# Fitting a nanobody to an anti-sigma B factor antagonist

The surface this nanobody covers is mostly helical, with arginines set beside a tyrosine, a tryptophan and several leucines. It belongs to our target, an anti-sigma B factor antagonist from Sanguibacter.

Target sequence: MGNAEVGAFALDDKNESRWILTGEIDISVHEKFREVWSVDRRSATPVDVDMSDVTFIDSSGLRILYDARRATPEDEVPTLTNVPERVRWIIDVTGLTEMFRLVPAAPES

Starting nanobody: QVQLQESGGGLVQAGGSLRLSCAASGNSELLELMGWYRQAPGKEREFVAAIDDEGDPIYADSVKGRFTISRDNAKNTVYLQMNSLKPEDTAVYYCASLLRLYWGQGTQVTVSS

Predicted structure:
């Protein structure tokens, strides 16, 4: 279980198509994302965004999810795994549910 | 805050074209991810298209190939070029700031058969 308060972005060491978000996701996390993923970089397979350790996200976090769509091959959609209810709500109100493959949030512990 | 003003709506025959404009002002970070939405009478508002500050667009399947979203960052304006219009496209069209979760007042598009 990671530190739920500190926002972070990392690539999975064994699969750089898997993006790992942790903690409180805000605009500063997008800056961290840019340190490891250049704006022109594309993934050969659909990006999988693991959100199991996200504790908070606001609408600025939608920016990173949009980048996941951009990095994913054109005729595919990225996967959002362990999606918290807050993230699902943001995607629902913005009407972007068909732009991602959503997997439900992990049970509360 | 963000201020959004849509324009360019009107009445057009099926198969025709319209170009919508959205003049935006406010905090520039909140304008980085912009979109167009539409709402027909008795239906829920639906996503049409979005564009980021790099000019990279996404589209709903129902409009892909017919509509083009673009932006002019110097004018803080977002456009929706609508071609091959169908009666099913009839709706009030809203500009939105997705990072602010804010929609403008809307502009009516009516496509006659």
């Amino acid at each position: 279980m990671g530190n739920a308060e500190v926002g972070a972005f990392a690539l999975d060491d064994k699969n750089e198509s898997r993006w790992i978000l942790t903690g409180e996701i805000d605009i500063s996390v997008h800056e961290k994302f840019r340190e490891v993923w250049s704006v022109d970089r594309r993934s050969a397979t659909p990006v999988d965004v693991d959100m199991s350790d996200v504790t908070f996200i606001d609408s600025s976090g939608l920016r990173i999810l949009y980048d996941a769509r951009r990095a994913t091959p054109e005729d595919e959609v990225p996967t959002l795994t362990n999606v918290p209810e807050r993230v699902r709500w943001i995607i629902d109100v913005t009407g972007l549910t068909e732009m991602f493959r959503l997997v439900p949030a992990a049970p509360e512990s | 805050q963000v201020q959004l003003q849509e324009s360019g709506g009107g009445l057009v025959q099926a198969g025709g074209s319209l170009r919508l404009s959205c003049a935006a002002s406010g905090n520039s970070e909140l304008l980085e991810l912009m979109g167009w939405y539409r709402q027909a009478p008795g239906k829920e508002r639906e996503f049409v298209a979005a564009i980021d500050d790099e000019g990279d667009p996404i589209y709903a399947d129902s409009v892909k190939g017919r509509f083009t979203i673009s932006r002019d960052n110097a004018k803080n304006t977002v456009y929706l070029q609508m071609n091959s219009l169908k009666p099913e496209d009839t709706a009030v069209y809203y500009c939105a700031s997705l990072l602010r979760l804010y929609w403008g007042q809307g502009t009516q598009v009516t496509v006659s058969s």

Every structure and binding change here is computed, with nothing measured in the lab. Each round makes replacements in the parent, the best binder so far. Residues are numbered sequentially along each chain, without an antibody numbering scheme.

## Round 1

Q: Does changing Pro57 to Leu make this a weaker binder?

A: Yes, it is predicted to be far weaker. The binder's Pro57, in CDR2, only grazes the target's Tyr66, and the leucine variant yields no reliable pose. So light a contact hardly explains the loss; proline's rigid ring may help shape the loop.

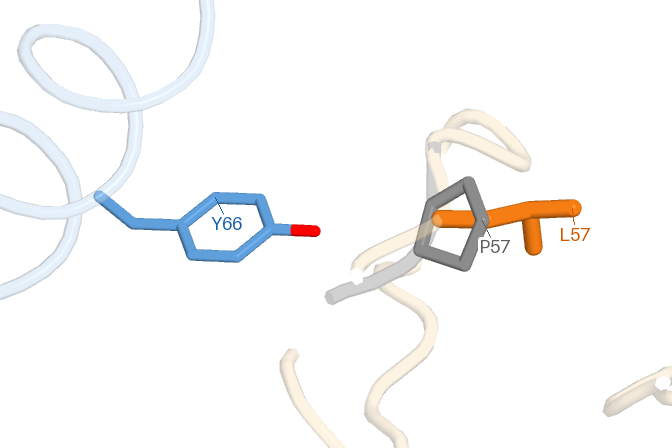
Pro57 to Leu near the target's Tyr66, with the old side chain gray, the new one orange and target residues blue. In every panel, a dashed line is a polar contact in that particular model; a bond that most other predictions lack is treated as absent in the text.

## Round 2

Q: Good or bad for binding: Leu33 to Ile?

A: Bad, by prediction. In CDR1, leucine rests against the target's Leu62 and Tyr66. Isoleucine keeps Tyr66 but trades Leu62 for Arg63. The pose shifts, and the binder's Leu99 loses its hydrogen bond to the target's Ser59 backbone. Branching closer to the main chain may fit this spot poorly.

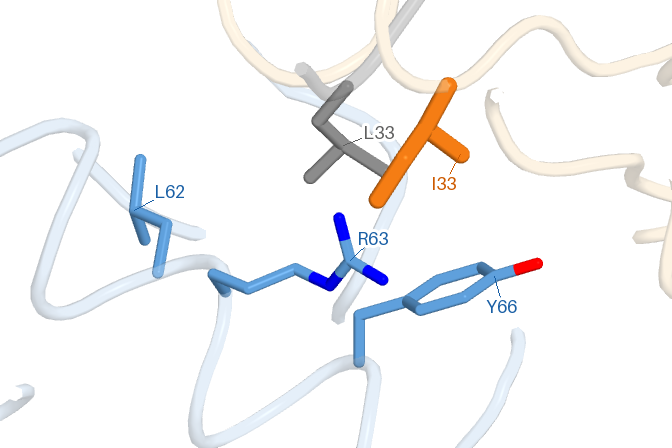
Leu33 to Ile, with the target's Leu62, Arg63 and Tyr66.

## Round 3

Q: What's the binding outcome of Glu32 to Asp together with Asp52 to Phe?

A: A large predicted reduction. Either acid at CDR1 position 32 just brushes the target's Arg63. In CDR2, Asp52 forms salt bridges with the target's Arg63 and Arg70; phenylalanine still touches Arg63 and Tyr66 but cannot pair with a charge. That is a plausible cost, though this round cannot separate the replacements.

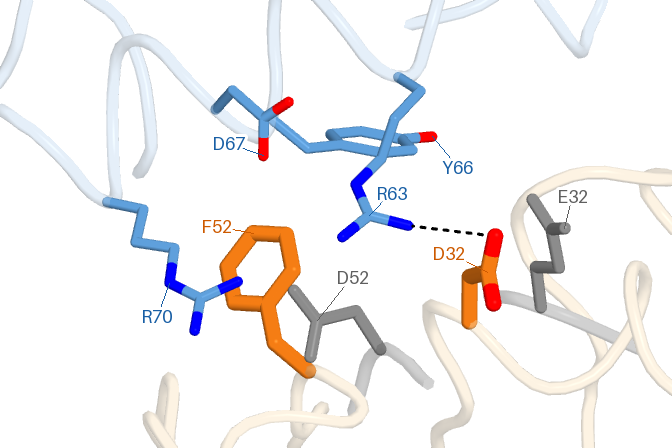
Asp52 to Phe and Glu32 to Asp, with the target's Arg63, Tyr66, Asp67 and Arg70.

## Round 4

Q: Would Ile58 to Val plus Leu101 to Phe tighten or loosen the grip?

A: Loosen it greatly, in the prediction. At CDR2 position 58, valine keeps isoleucine's contacts with the target's Tyr66 and Met99 and adds Arg69. In CDR3, Leu101 lies against the target's Ser59 and Trp89, whereas phenylalanine meets Ile90 and Thr94. The binder's Leu33 also leaves the target's Leu62. Either replacement could be responsible.

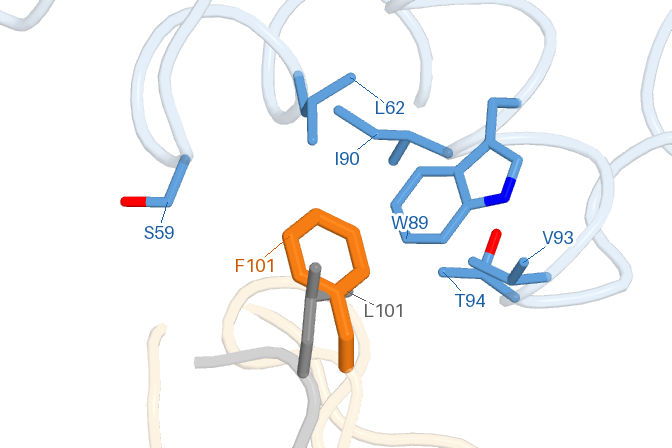
Leu101 to Phe, with the target's Ser59, Leu62, Trp89, Ile90, Val93 and Thr94.

## Round 5

Q: Is Ile58 to Asp positive, negative or null for affinity?

A: Most likely negative, with a large computed drop. Aspartate gains a salt bridge to the target's Arg69 but gives up isoleucine's contacts with Tyr66 and Met99. Covering those greasy side chains seems to be worth more than pairing with the nearby charge.

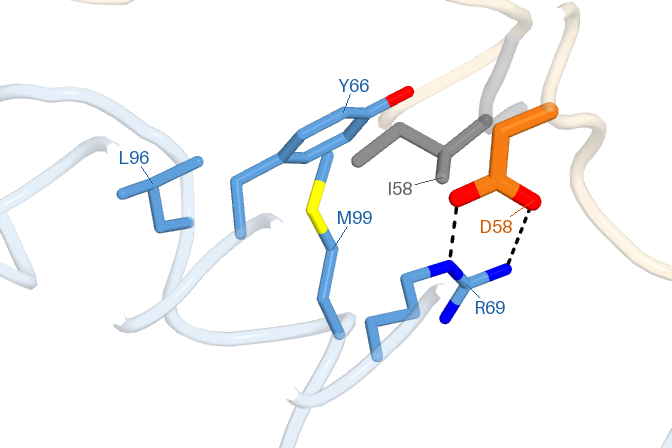
Ile58 to Asp, with the target's Tyr66, Arg69, Leu96 and Met99.

## Round 6

Q: Does Asp52 to Phe on its own improve binding?

A: No, it is a large predicted regression. The parent's aspartate bridges the target's Arg63 and Arg70, while the variant cannot be placed with confidence. This replacement is enough to do serious damage without Glu32 to Asp, perhaps because a purely nonpolar ring suits such charged surroundings poorly.

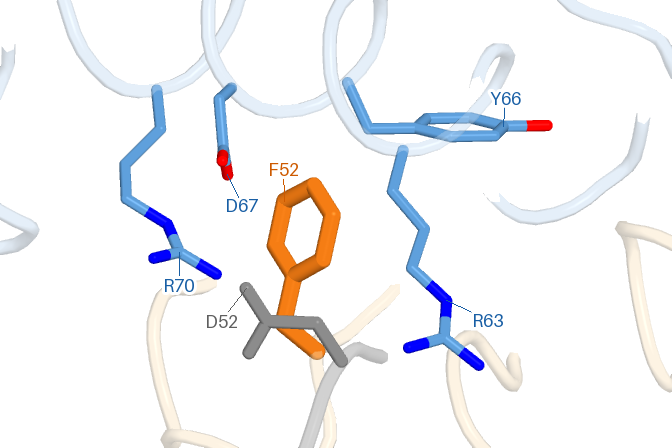
Asp52 to Phe, with the target's Arg63, Tyr66, Asp67 and Arg70.

## Round 7

Q: Do Leu98 to Tyr and Leu101 to Gly together weaken the binder?

A: Yes, predicted binding is much weaker. In the parent's CDR3, Leu98 skims the target's Ser59, Leu62 and Leu96, and Leu101 meets Ser59 and Trp89. The variant has no trustworthy pose. Tyrosine may crowd its site, or glycine may leave a gap and slacken the loop.

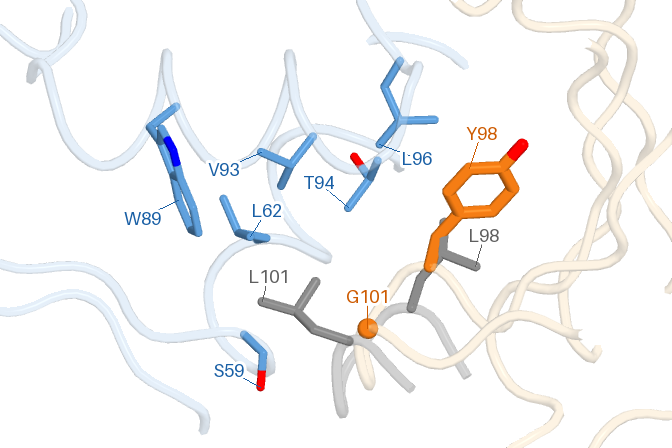
Leu98 to Tyr and Leu101 to Gly, with the target's Ser59, Leu62, Trp89, Val93, Thr94 and Leu96.

## Round 8

Q: Good or bad for binding: Asp52 to Tyr?

A: Neither; predicted binding is about the same, and the parent stays. Tyrosine gives up aspartate's salt bridges but lies against the target's Tyr66 and Arg70 and hydrogen-bonds to the Tyr66 backbone. Meanwhile, the binder's Glu54 takes over the bridges to Arg63 and Arg70. Since phenylalanine fares so much worse, position 52 appears to need a polar group, though not necessarily a charge.

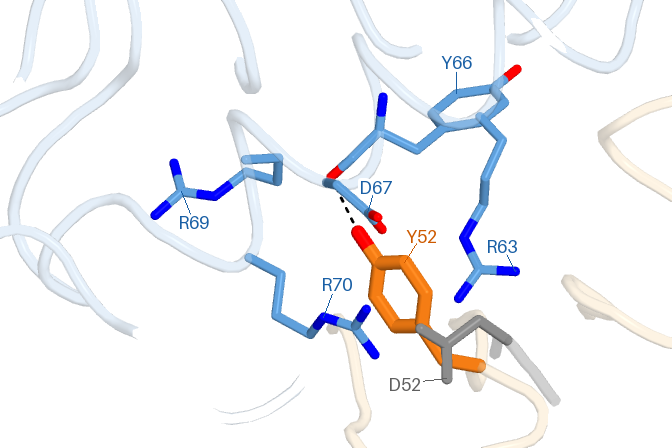
Asp52 to Tyr, with the target's Arg63, Tyr66, Asp67, Arg69 and Arg70.

## Round 9

Q: What's the binding outcome of Ile58 to Phe?

A: A predicted improvement, making this the new parent. Phenylalanine keeps isoleucine's contacts with the target's Tyr66 and Met99, reaches Arg69, and adds a hydrogen bond involving the backbone at the Tyr66 contact. The binder's Asp56 loses its bridge to the target's Arg70. A broad nonpolar ring probably fills this patch better than the smaller side chains tried.

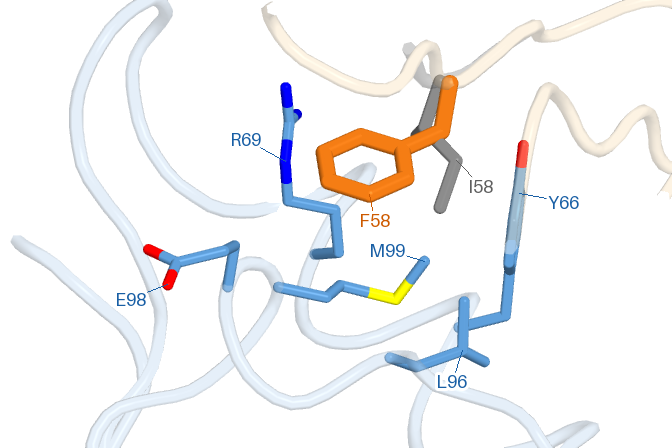
Ile58 to Phe, with the target's Tyr66, Arg69, Leu96, Glu98 and Met99.

## Round 10

Q: Would Glu54 to Asp with Arg100 to Ser tighten or loosen the grip?

A: Tighten it, according to the prediction, and both carry forward. In CDR2, Glu54 touches the target's Val39; the shorter aspartate keeps that contact and forms salt bridges with Arg34 and Arg70. CDR3 position 100 only grazes the target's Ser59, before and after. The bridges may help, but so might shedding a positive charge when binding an arginine-rich surface.

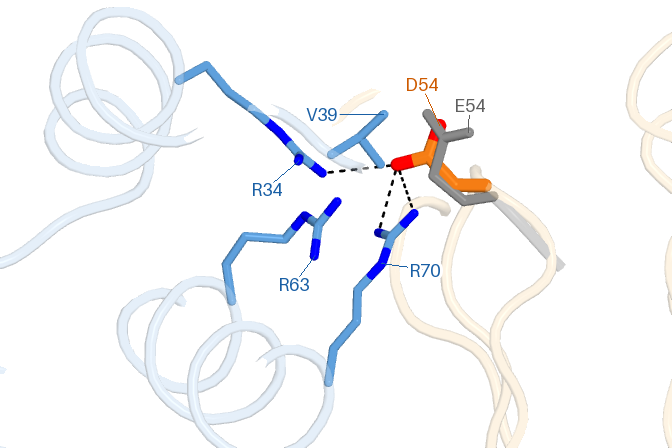
Glu54 to Asp, with the target's Arg34, Val39, Arg63 and Arg70.

## Round 11

Q: How do Leu33 to Lys and Leu101 to Tyr together rate for affinity?

A: Strongly negative, by prediction. The parent's Leu33 covers the target's Leu62 and Tyr66, and its Leu101 meets Ser59 and Trp89. No dependable pose emerges for the variant. Burying lysine's charge could be costly, as could tyrosine's bulk.

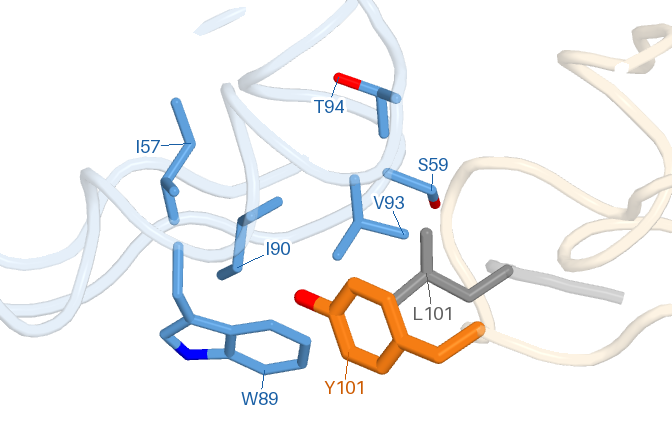
Leu101 to Tyr, with the target's Ile57, Ser59, Trp89, Ile90, Val93 and Thr94.

## Round 12

Q: Is Leu33 to Arg with Leu98 to Ile an improvement in binding?

A: No, a steep regression is predicted. The pose shifts, and arginine leaves the target's Leu62, lying along Tyr66, Leu96 and Met99 and hydrogen-bonding to the Gly95 backbone. Ile98 presses on the target's Thr94 and Leu96, where leucine made only light contacts. The new contacts may reflect a displaced binder, and neither replacement can be singled out.

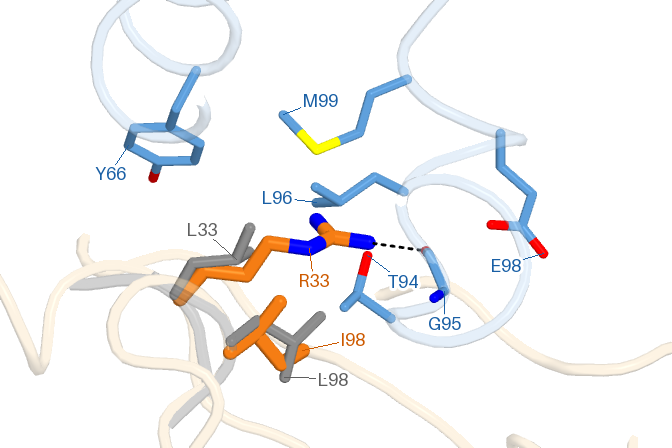
Leu33 to Arg and Leu98 to Ile, with the old binder laid onto the new pose, beside the target's Tyr66, Thr94, Gly95, Leu96, Glu98 and Met99.

## Round 13

Q: Do Glu32 to Met and Asp56 to Tyr together make a weaker binder?

A: Not weaker; the prediction is stronger, and both join the parent. By now Glu32 bridges to the target's Arg63, and CDR2's Asp56 to Arg69. Methionine instead nestles against the target's Ile27 and Arg63. Tyrosine keeps the backbone hydrogen bond with the target's Tyr66, lies against Tyr66 and Arg70, and hydrogen-bonds to Glu74. Closer packing seems to outweigh the lost bridges, though the credit belongs to the pair.

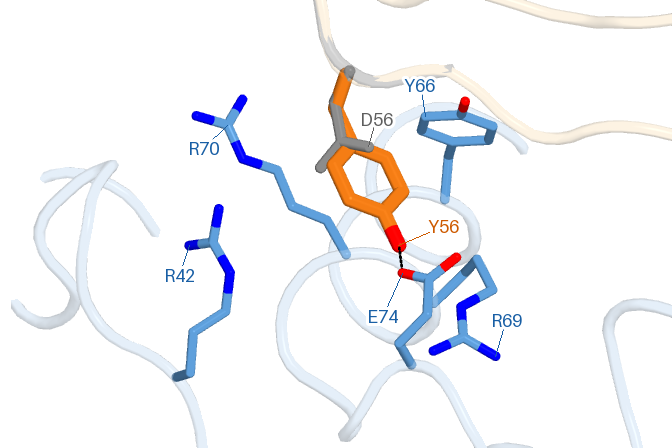
Asp56 to Tyr, with the target's Arg42, Tyr66, Arg69, Arg70 and Glu74.

## Round 14

Q: Good or bad for binding: Leu99 to Trp?

A: Very bad, as modelled. This CDR3 leucine touches the target's Ser60, Leu62 and Arg63 and hydrogen-bonds to the Ser59 backbone. Tryptophan loses that bond and reaches among the target's Leu62, Leu65, Tyr66, Ile90, Thr94, Leu96 and Phe100. The binder's Leu33 loses Leu62 and its Leu101 loses Ser59, suggesting that the large ring disturbs its neighbors.

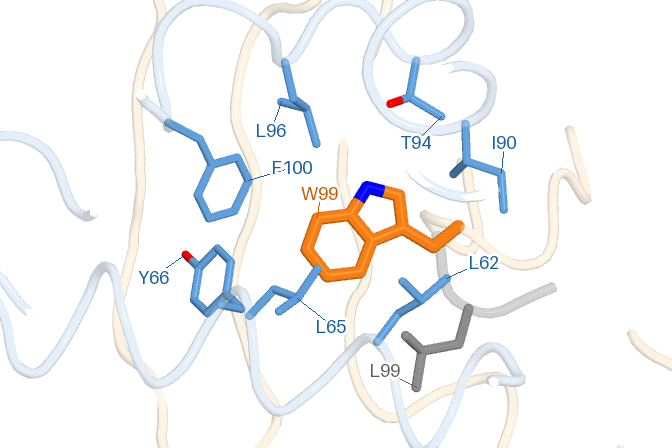
Leu99 to Trp, with the target's Leu62, Leu65, Tyr66, Ile90, Thr94, Leu96 and Phe100.

## Round 15

Q: What's the binding outcome of Leu101 to Tyr alone?

A: A predicted reduction. Tyrosine retains leucine's contacts with the target's Ser59 and Trp89 and adds Ile90 and Thr94, while the binder's Met32 slips off the target's Ile27. These contacts do not clearly explain the drop.

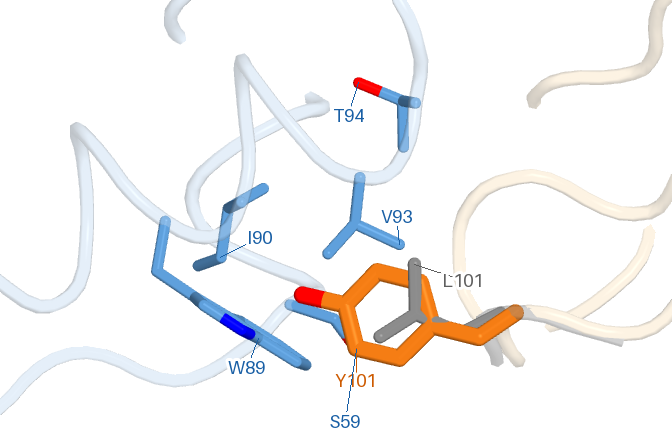
Leu101 to Tyr, with the target's Ser59, Trp89, Ile90, Val93 and Thr94.

## Round 16

Q: Would Asp54 to Trp plus Leu99 to Gly tighten or loosen the grip?

A: Loosen it sharply, the prediction says. Tryptophan keeps the target's Val39 but forfeits aspartate's bridges to Arg34 and Arg70. Glycine merely brushes the target's Ser59 and Leu62, losing leucine's packing and the backbone hydrogen bond. Both losses could matter.

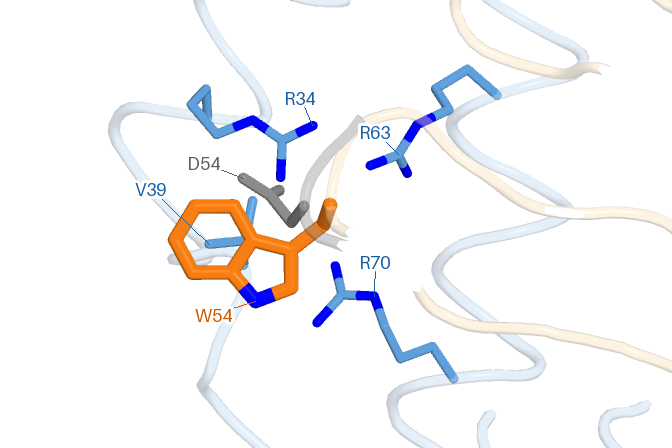
Asp54 to Trp, with the target's Arg34, Val39, Arg63 and Arg70.

## What this target wants

The best design comes from round 13 and carries Glu32 to Met, Glu54 to Asp, Asp56 to Tyr, Ile58 to Phe and Arg100 to Ser. Its interface is confidently modelled, and its predicted binding is far better than the starting nanobody's.

Final sequence: QVQLQESGGGLVQAGGSLRLSCAASGNSELLMLMGWYRQAPGKEREFVAAIDDDGYPFYADSVKGRFTISRDNAKNTVYLQMNSLKPEDTAVYYCASLLSLYWGQGTQVTVSS

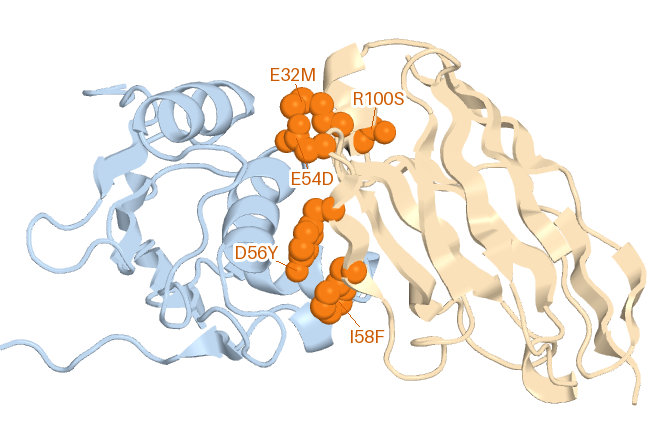
The whole final complex, with the target pale blue, the binder pale orange and side chains that differ from the start as orange spheres.

The predictions favor surrounding the target's Tyr66 with the binder's Leu33, Tyr56 and Phe58. A large nonpolar ring at 58 is the only gain traced to a single replacement; Tyr56 arrives with Met32, and Asp54 with Ser100. Facing the target's Arg34, Arg63 and Arg70, the favored design has aspartates at binder positions 52 to 54, although tyrosine does about as well at 52 when Glu54 is present.

The predictions also favor keeping the binder's Pro57 and its leucines at 99 and 101, which cover the target around Ser59, Leu62 and Trp89. The framework's Tyr37 and Phe47, never varied, meet the target from Thr94 to Leu96. On this computed evidence, avoid isoleucine at binder position 33, phenylalanine at 52, aspartate at 58, tryptophan at 99 and tyrosine at 101. Positive charges at 33 and changes to Leu98 also fare badly, though they are tested only alongside other replacements.